# Nanobody mutants against archaeal ribosomal protein eL31

The target is the archaeal large ribosomal subunit protein eL31.

Target sequence: MERVYTVPLGRAWNAQGYRRSEKAMTLLKEFTKRHMKPTEIVIDTAVNEAIWARGIYKPPRKIRVKMTRDGEGVVTVTMAEGEG

Starting nanobody, numbered sequentially along the chain: QLQLQESGPGLVKPSETLSLTCTVSGGSVIGRLIVLGWIRQPPGKGLEWIGHIFSSGYTYYEPSLENRVTISVDTSKNQFSLKLSSVTAADTAVYYCARYDPRKSSEHRGQGTLVTVSS

Co-folded model of the target and the binder:
């Protein structure tokens, strides 16, 4: 099963500045749990790099990802391709 | 328990290169999502992110420091390092190393080391 989401990460900016990118990762994981009910979450390295791309203080306020759940319930989170 | 320890000279002359090493114990510098970084706090100022390196080897450096900074990893010694060239008095600060593991939602930071740039 595959779904594309635009995940809101703006609440990460409420954290202390040096923890904002870490908080953004937490929000992504929480969103994934709510929407895909995974047994396990596997975040692709490209997603990690996108969240940290501008340092620890400036995570994106949203990120567009593809979530793929397999037969075991493992959800893999990858960057969404740029199709319209 | 995972710990980070900064090491290097506490006094650096202007125009020289500031060189610091972070030794990681109780954990690894290697990891698929691990982010290794350096922060500094100049006297009387807030924390300034210097840069970080991903396990892929990609780096981000603060734009104002980009031409003077290099972050590298020595996996054999479980260490990562900061080099900041052409230092001035403005580079006097407490320097911290940091390791982030997004899988565990954990962050570890060293206790910091003061580096003074002075003649």
């Amino acid at each position: 099963m595959e779904r594309v989401y635009t995940v809101p990460l703006g609440r990460a900016w409420n954290a202390q500045g040096y923890r904002r990118s870490e908080k953004a990762m937490t929000l992504l994981k929480e969103f994934t749990k709510r929407h895909m009910k995974p047994t396990e979450i596997v975040i692709d390295t490209a997603v990690n790099e996108a969240i940290w791309a501008r340092g620890i203080y400036k995570p994106p306020r949203k990120i567009r990802v593809k979530m793929t759940r397999d037969g075991e319930g493992v959800v893999t989170v990858t960057m969404a391709e740029g199709e319209g | 328990q995972l710990q980070l320890q900064e090491s290097g000279p506490g006094l650096v002359k202007p125009s020289e290169t500031l060189s610091l090493t972070c030794t990681v114990s109780g954990g690894s510098v290697i990891g698929r999502l691990i982010v290794l970084g350096w922060i500094r706090q100049p006297p009387g100022k807030g924390l300034e992110w210097i840069g970080h390196i991903f396990s892929s080897g990609y780096t981000y450096y603060e734009p104002s420091l980009e031409n003077r900074v290099t972050i590298s990893v020595d996996t054999s010694k479980n260490q990562f390092s900061l080099k900041l060239s052409s230092v001035t008095a403005a580079d006097t600060a407490v320097y911290y190393c940091a390791r982030y593991d997004p899988r565990k939602s954990s962050e570890h930071r060293g206790q910091g080391t003061l580096v003074t740039v002075s003649s």

All structures and changes in binding are computed predictions, and none has been confirmed by measurement.

## Phe54Tyr

The Phe54Tyr mutant's predicted affinity is lower than that of the starting design, which remains the template. In the binder's CDR2 loop, Phe54 packs against target Glu49 and Trp52. Tyrosine adds only a hydroxyl, but it cannot be placed reliably, so contacts do not explain the loss.

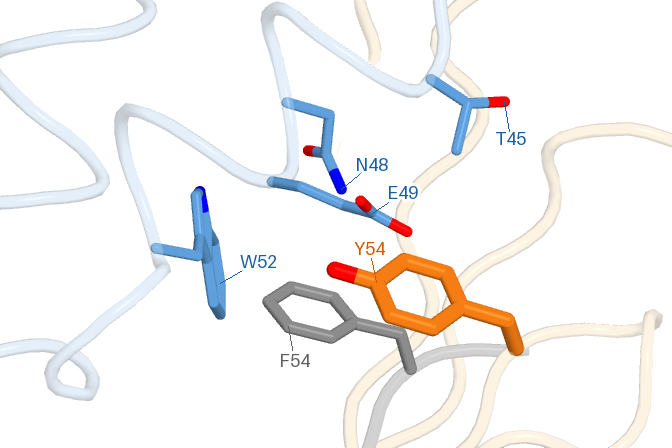
Phe54Tyr, with the old side chain in gray, the new one in orange, and target Thr45, Asn48, Glu49 and Trp52 in blue. Each close-up shows one of several predicted models, with close polar atoms joined by dashes; the text counts only contacts that most of the models share.

## Arg103Glu

Built from the template, Arg103Glu is predicted to be by far the stronger binder and becomes the new template. Both versions of this CDR3 residue hydrogen-bond through their backbone to target Lys29, while binder Arg32 loses its contact with target Thr45. Since no contact is gained, the likely benefit is electrostatic: a negative charge replaces a positive one near the lysine.

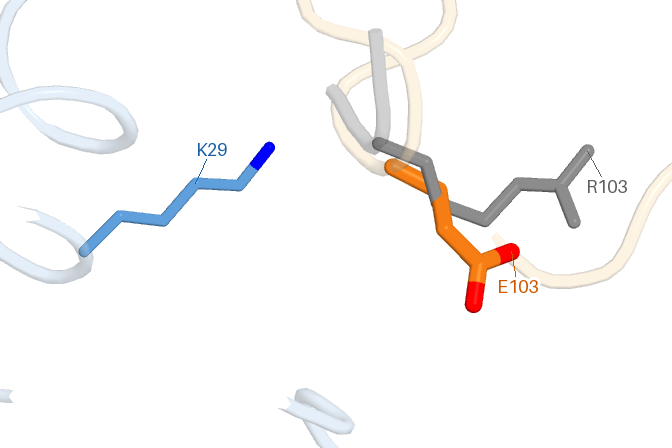
Arg103Glu beside target Lys29.

## Pro102Gly

With Pro102Gly, the binder is expected to hold the target more firmly, and the mutation is carried forward. Glycine keeps this CDR3 position's backbone hydrogen bond to target Lys29 but gives up proline's packing against target Met25. Backbone bonds from binder Leu33 to target Asn48 and from binder Leu47 to target Tyr57 also disappear. These losses do not explain the gain, although a more flexible loop may settle with less strain.

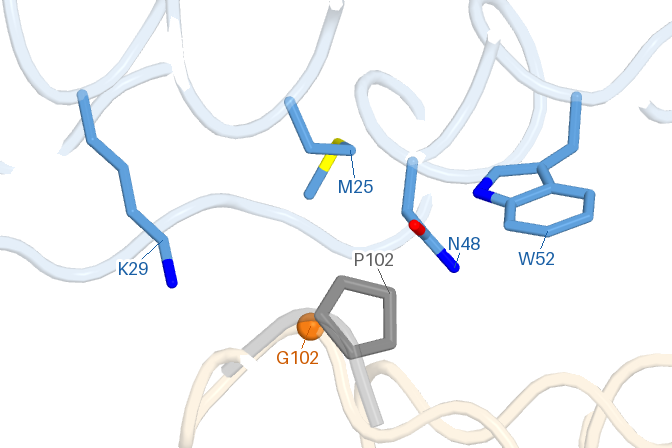
Pro102Gly with target Met25, Lys29, Asn48 and Trp52.

## Phe54Tyr

On the updated template, Phe54Tyr gives a much lower computed affinity. The ring still lies against target Glu49 and Trp52, and tyrosine adds hydrogen bonds to the target backbone at Trp52 and Ala53. These bonds may not repay the cost of stripping water from the hydroxyl.

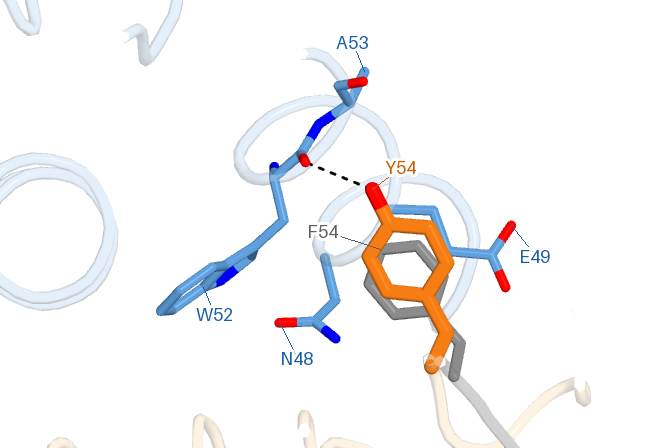
Phe54Tyr with target Asn48, Glu49, Trp52 and Ala53.

## Leu33Phe

The Leu33Phe mutant is modelled as a far weaker binder than the template. Leu33, in CDR1, nestles against target Ile43, Thr45 and Asn48. A rigid aromatic ring may fit this site poorly, but its position is too uncertain to tell.

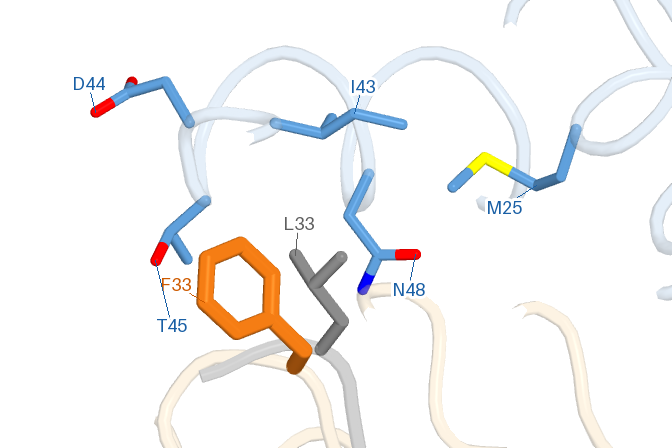
Leu33Phe among target Met25, Ile43, Asp44, Thr45 and Asn48.

## Arg32Leu

With Arg32Leu, the binder is predicted to grip the target much less firmly. Arg32, in CDR1, hydrogen-bonds to the backbone of target Ile43, whereas leucine rests against target Thr45. A hydrocarbon side chain cannot donate that bond, and the new packing appears to be a poor substitute.

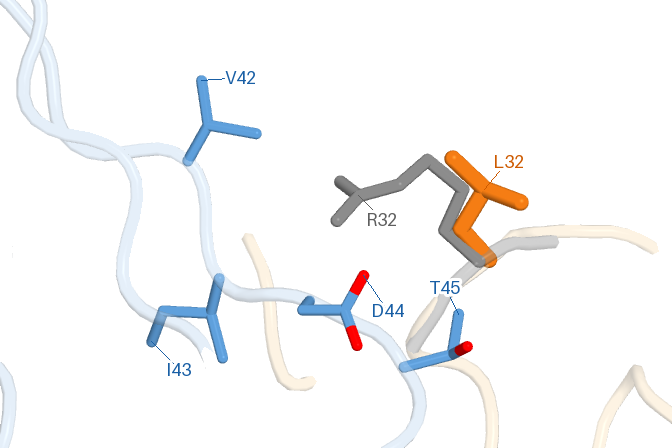
Arg32Leu alongside target Val42, Ile43, Asp44 and Thr45.

## Val35Tyr + Tyr60Thr

The predicted affinity of Val35Tyr + Tyr60Thr is far below the template's. In the template, CDR1 Val35 contacts target Trp52, while CDR2 Tyr60 lies against target Arg54 and Gly55 and hydrogen-bonds to the Arg54 backbone. Neither replacement has a reliable modelled position. Crowding at binder position 35 and lost reach at position 60 are both plausible, but their effects cannot be separated.

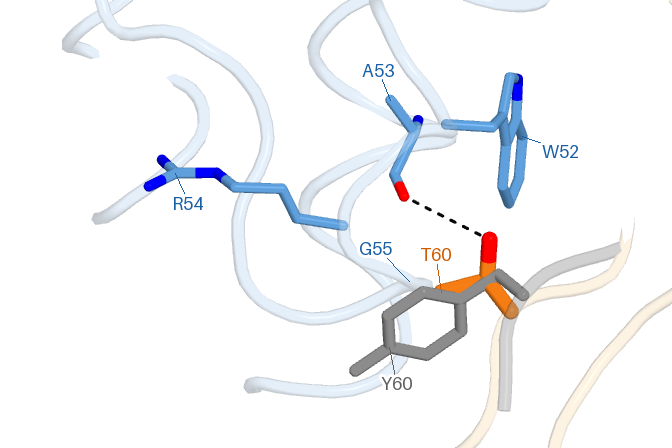
Tyr60Thr with target Trp52, Ala53, Arg54 and Gly55.

## Tyr58Lys + Tyr60Val

Made from the same template, Tyr58Lys + Tyr60Val is computed to be the stronger binder, and both CDR2 mutations are kept. Binder Tyr58 packs against target Glu49, which Lys58 only grazes. Binder Val60 contacts target Ala53 in place of the tyrosine's interactions with target Arg54 and Gly55, and framework Leu47 regains its backbone bond to target Tyr57. The lysine may complement the glutamate's charge, and valine may suit the small, nonpolar alanine, but neither mutation can be credited alone.

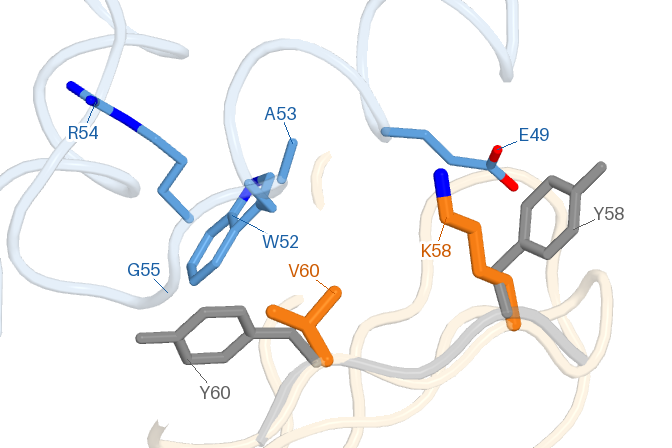
Tyr58Lys + Tyr60Val with target Glu49, Trp52, Ala53, Arg54 and Gly55.

## Gly102Ala

With Gly102Ala, the binder is expected to hold the target less firmly than the new template does. Alanine retains the backbone bond to target Lys29 and restores packing against target Met25. Both proline and alanine make that contact yet trail glycine, which suggests that backbone freedom matters more here.

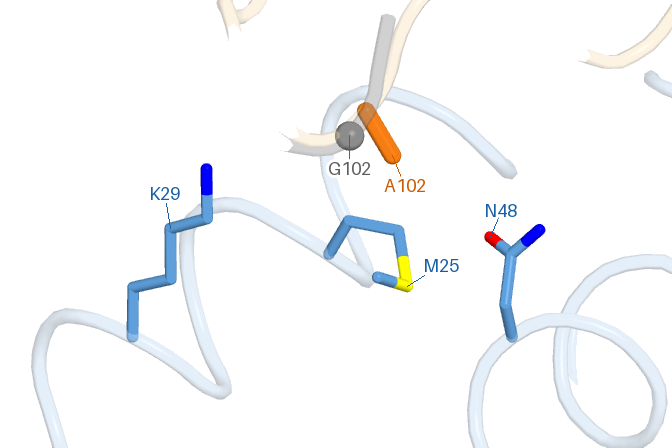
Gly102Ala near target Met25, Lys29 and Asn48.

## Tyr100Leu

Compared with the template, Tyr100Leu has a lower modelled affinity. Tyr100, in CDR3, packs against target Trp52. Leucine keeps that contact and also reaches target Ile56, but binder Val35 loses touch with the tryptophan. The aromatic ring may better support the cluster of side chains around it.

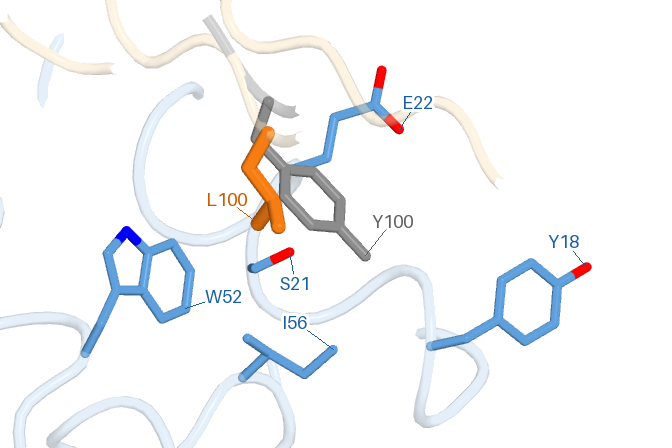
Tyr100Leu among target Tyr18, Ser21, Glu22, Trp52 and Ile56.

## His52Phe

The His52Phe mutant is predicted to be a weaker binder than its template. Binder His52, in CDR2, sits against target Trp52 and Gly55 and hydrogen-bonds to the backbone of that tryptophan. Phenylalanine extends the packing to target Ile56 but has no ring nitrogen to form the bond, a loss that may outweigh the added contact.

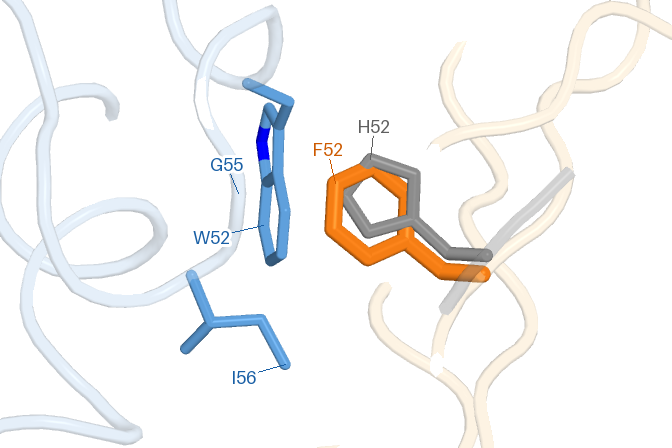
Binder His52Phe with target Trp52, Gly55 and Ile56.

## His52Trp

With His52Trp, the binder's computed hold on the target is much weaker. The new side chain keeps histidine's hydrogen bond and packing and adds target Ile56, but framework Trp49 loses its contacts with target Ile56 and Tyr57. Together with His52Phe, this suggests that the position needs a ring that is both polar and compact.

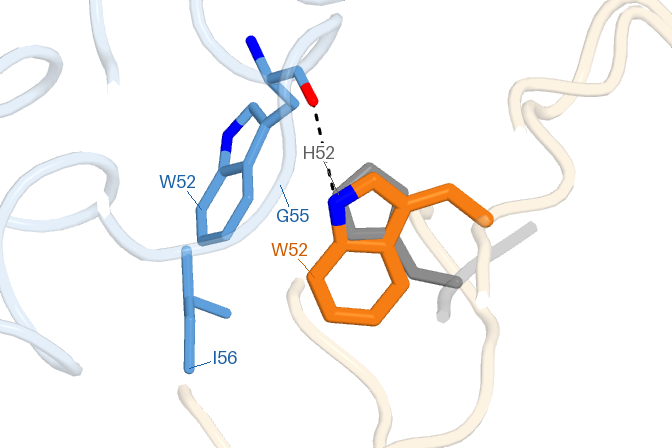
Binder His52Trp with target Trp52, Gly55 and Ile56.

## Ser105Tyr

The Ser105Tyr mutant's predicted affinity falls below the template's. Ser105, in CDR3, hydrogen-bonds to target Lys29. Tyrosine trades that bond for packing against target Met25, Lys29 and Ile43, and binder Gly102 also loses its bond to the lysine. The lysine's charged tip seems better served by polar partners than by a bulky ring.

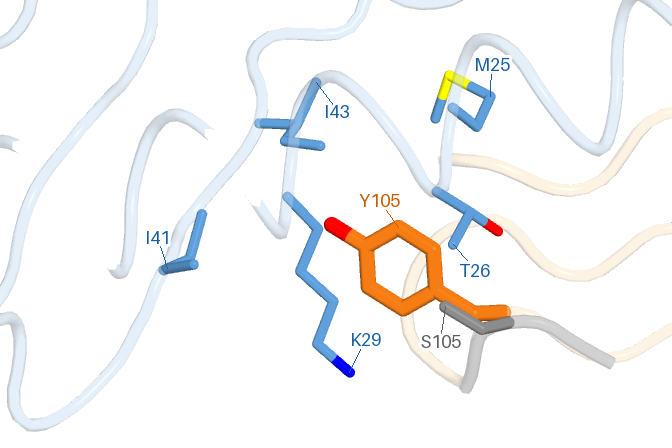
Ser105Tyr among target Met25, Thr26, Lys29, Ile41 and Ile43.

## Phe54Tyr

Built on the template that now carries Lys58 and Val60, Phe54Tyr is again modelled as the weaker binder. Packing against target Glu49 and Trp52 persists, and the tyrosine now hydrogen-bonds to the Glu49 backbone. A different partner apparently still does not compensate for burying the hydroxyl.

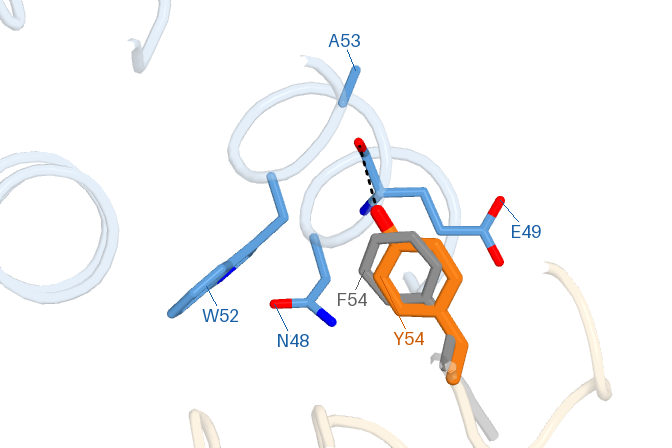
Phe54Tyr beside target Asn48, Glu49, Trp52 and Ala53.

## Lys104Asp

With Lys104Asp, the binder is predicted to hold the target about as firmly as before, and the template keeps its lysine. Either residue at this CDR3 position only brushes target Lys29. That marginal contact may be why charge reversal matters so much less here than at position 103.

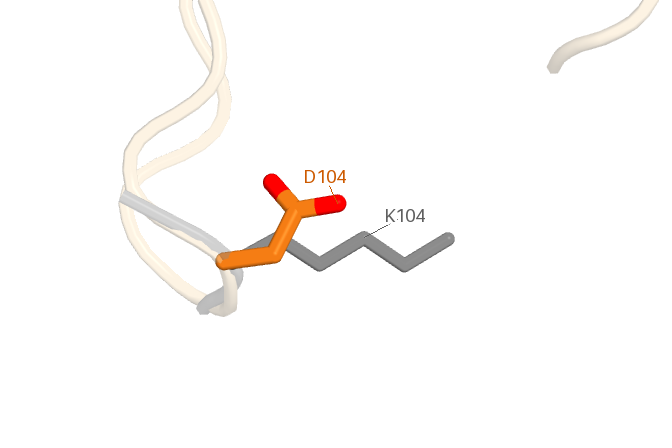
Lys104Asp, with no target residue near enough to be drawn.

## Phe54Ile

The computed affinity of Phe54Ile is lower than the template's. Isoleucine keeps the contact with target Glu49 but loses the one with target Trp52. Hydrophobic character alone appears insufficient without the reach and flat face of the phenyl ring.

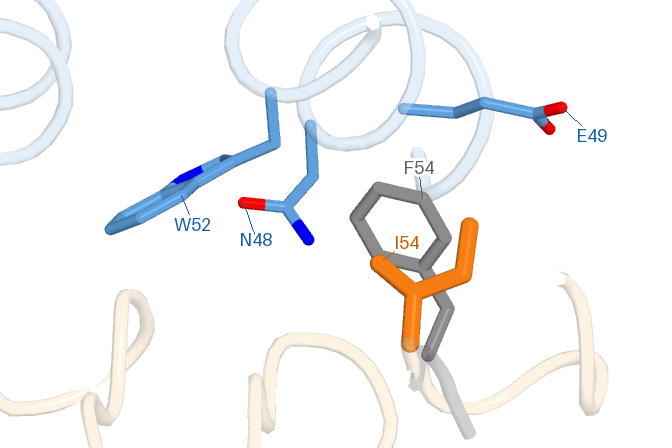
Phe54Ile with target Asn48, Glu49 and Trp52.

## Leu33Gly

Relative to the template, Leu33Gly is expected to be a far weaker binder. Leucine's packing against target Ile43, Thr45 and Asn48 shrinks to a glancing contact with Asn48. Binder Arg32 exchanges its bond to target Ile43 for packing against target Val42 and a backbone bond to Asn48. Binder Glu103 picks up the Ile43 backbone, and binder Leu47 loses its bond to target Tyr57. The rearranged contacts apparently cannot replace the missing nonpolar side chain.

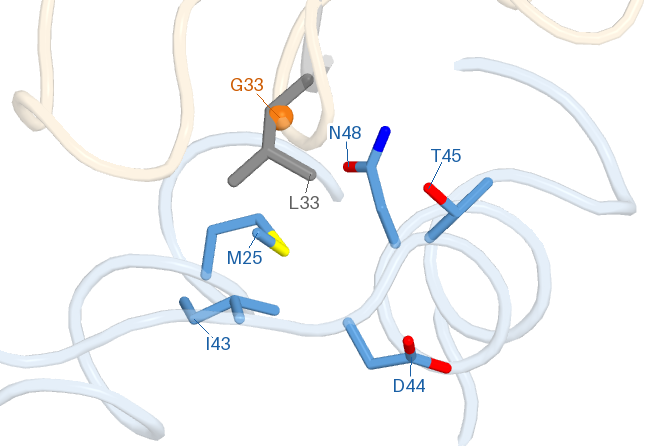
Leu33Gly among target Met25, Ile43, Asp44, Thr45 and Asn48.

## Phe54Tyr + Val60Ala

With Phe54Tyr + Val60Ala, the binder is predicted to hold the target much less firmly. Tyrosine preserves the ring's packing and hydrogen-bonds to the target backbone at Glu49, Trp52 and Ala53. Binder Ala60 scarcely reaches target Ala53, against which valine packs. Phe54Tyr alone is already unfavorable on this template, and the reduced packing at position 60 probably deepens the loss.

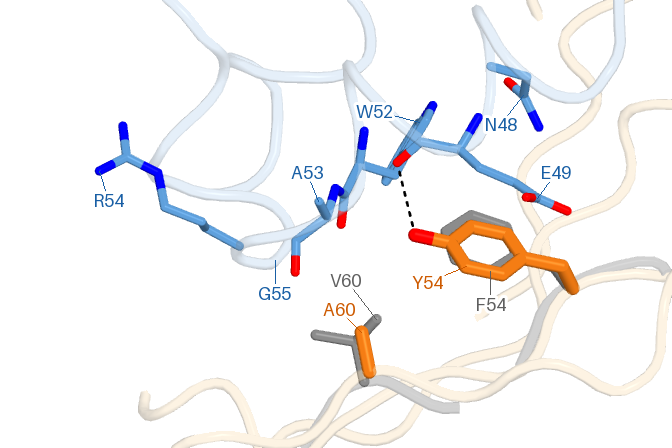
Phe54Tyr + Val60Ala with target Asn48, Glu49, Trp52, Ala53, Arg54 and Gly55.

## Tyr58Lys + Tyr60Val + Pro102Gly + Arg103Glu

The best design carries these four mutations. It is predicted to bind far more strongly than the starting nanobody, and its interface is modelled with confidence.

Final sequence: QLQLQESGPGLVKPSETLSLTCTVSGGSVIGRLIVLGWIRQPPGKGLEWIGHIFSSGKTVYEPSLENRVTISVDTSKNQFSLKLSSVTAADTAVYYCARYDGEKSSEHRGQGTLVTVSS

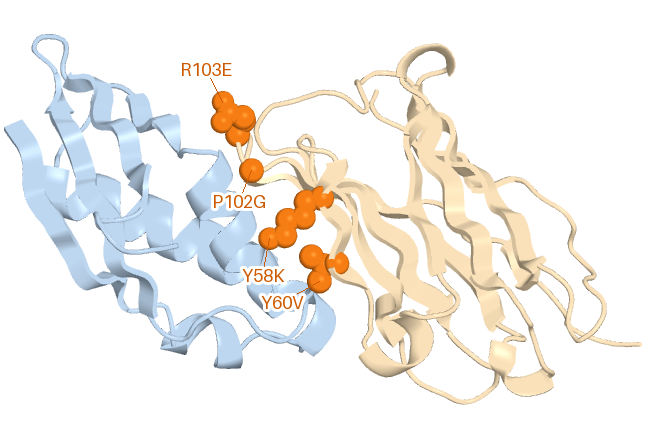
The final complex, with the target in pale blue, the binder in pale orange and the side chains that differ from the start as orange spheres.

The predictions favor a binder that surrounds target Trp52 with Val35, a compact hydrogen-bonding His52, and aromatic rings at Phe54 and Tyr100. Framework Leu47 and Trp49, which are not varied, extend the interface to target Tyr18 and Arg54 through Tyr57. Near target Ile43, the preferred binder residues are a hydrogen-bond donor, Arg32, and a medium-sized aliphatic side chain, Leu33. Around target Lys29, they are a flexible Gly102, an acidic Glu103 and a small, polar Ser105. Binder Lys58 and Val60 are favored as a pair.

The predictions argue against adding a hydroxyl or removing the ring at binder position 54, enlarging residues 52, 102 or 105, and giving position 33 either a ring or no side chain. Extra contacts alone do not signal a gain in predicted affinity, particularly when they displace an existing hydrogen bond or a neighbor's packing.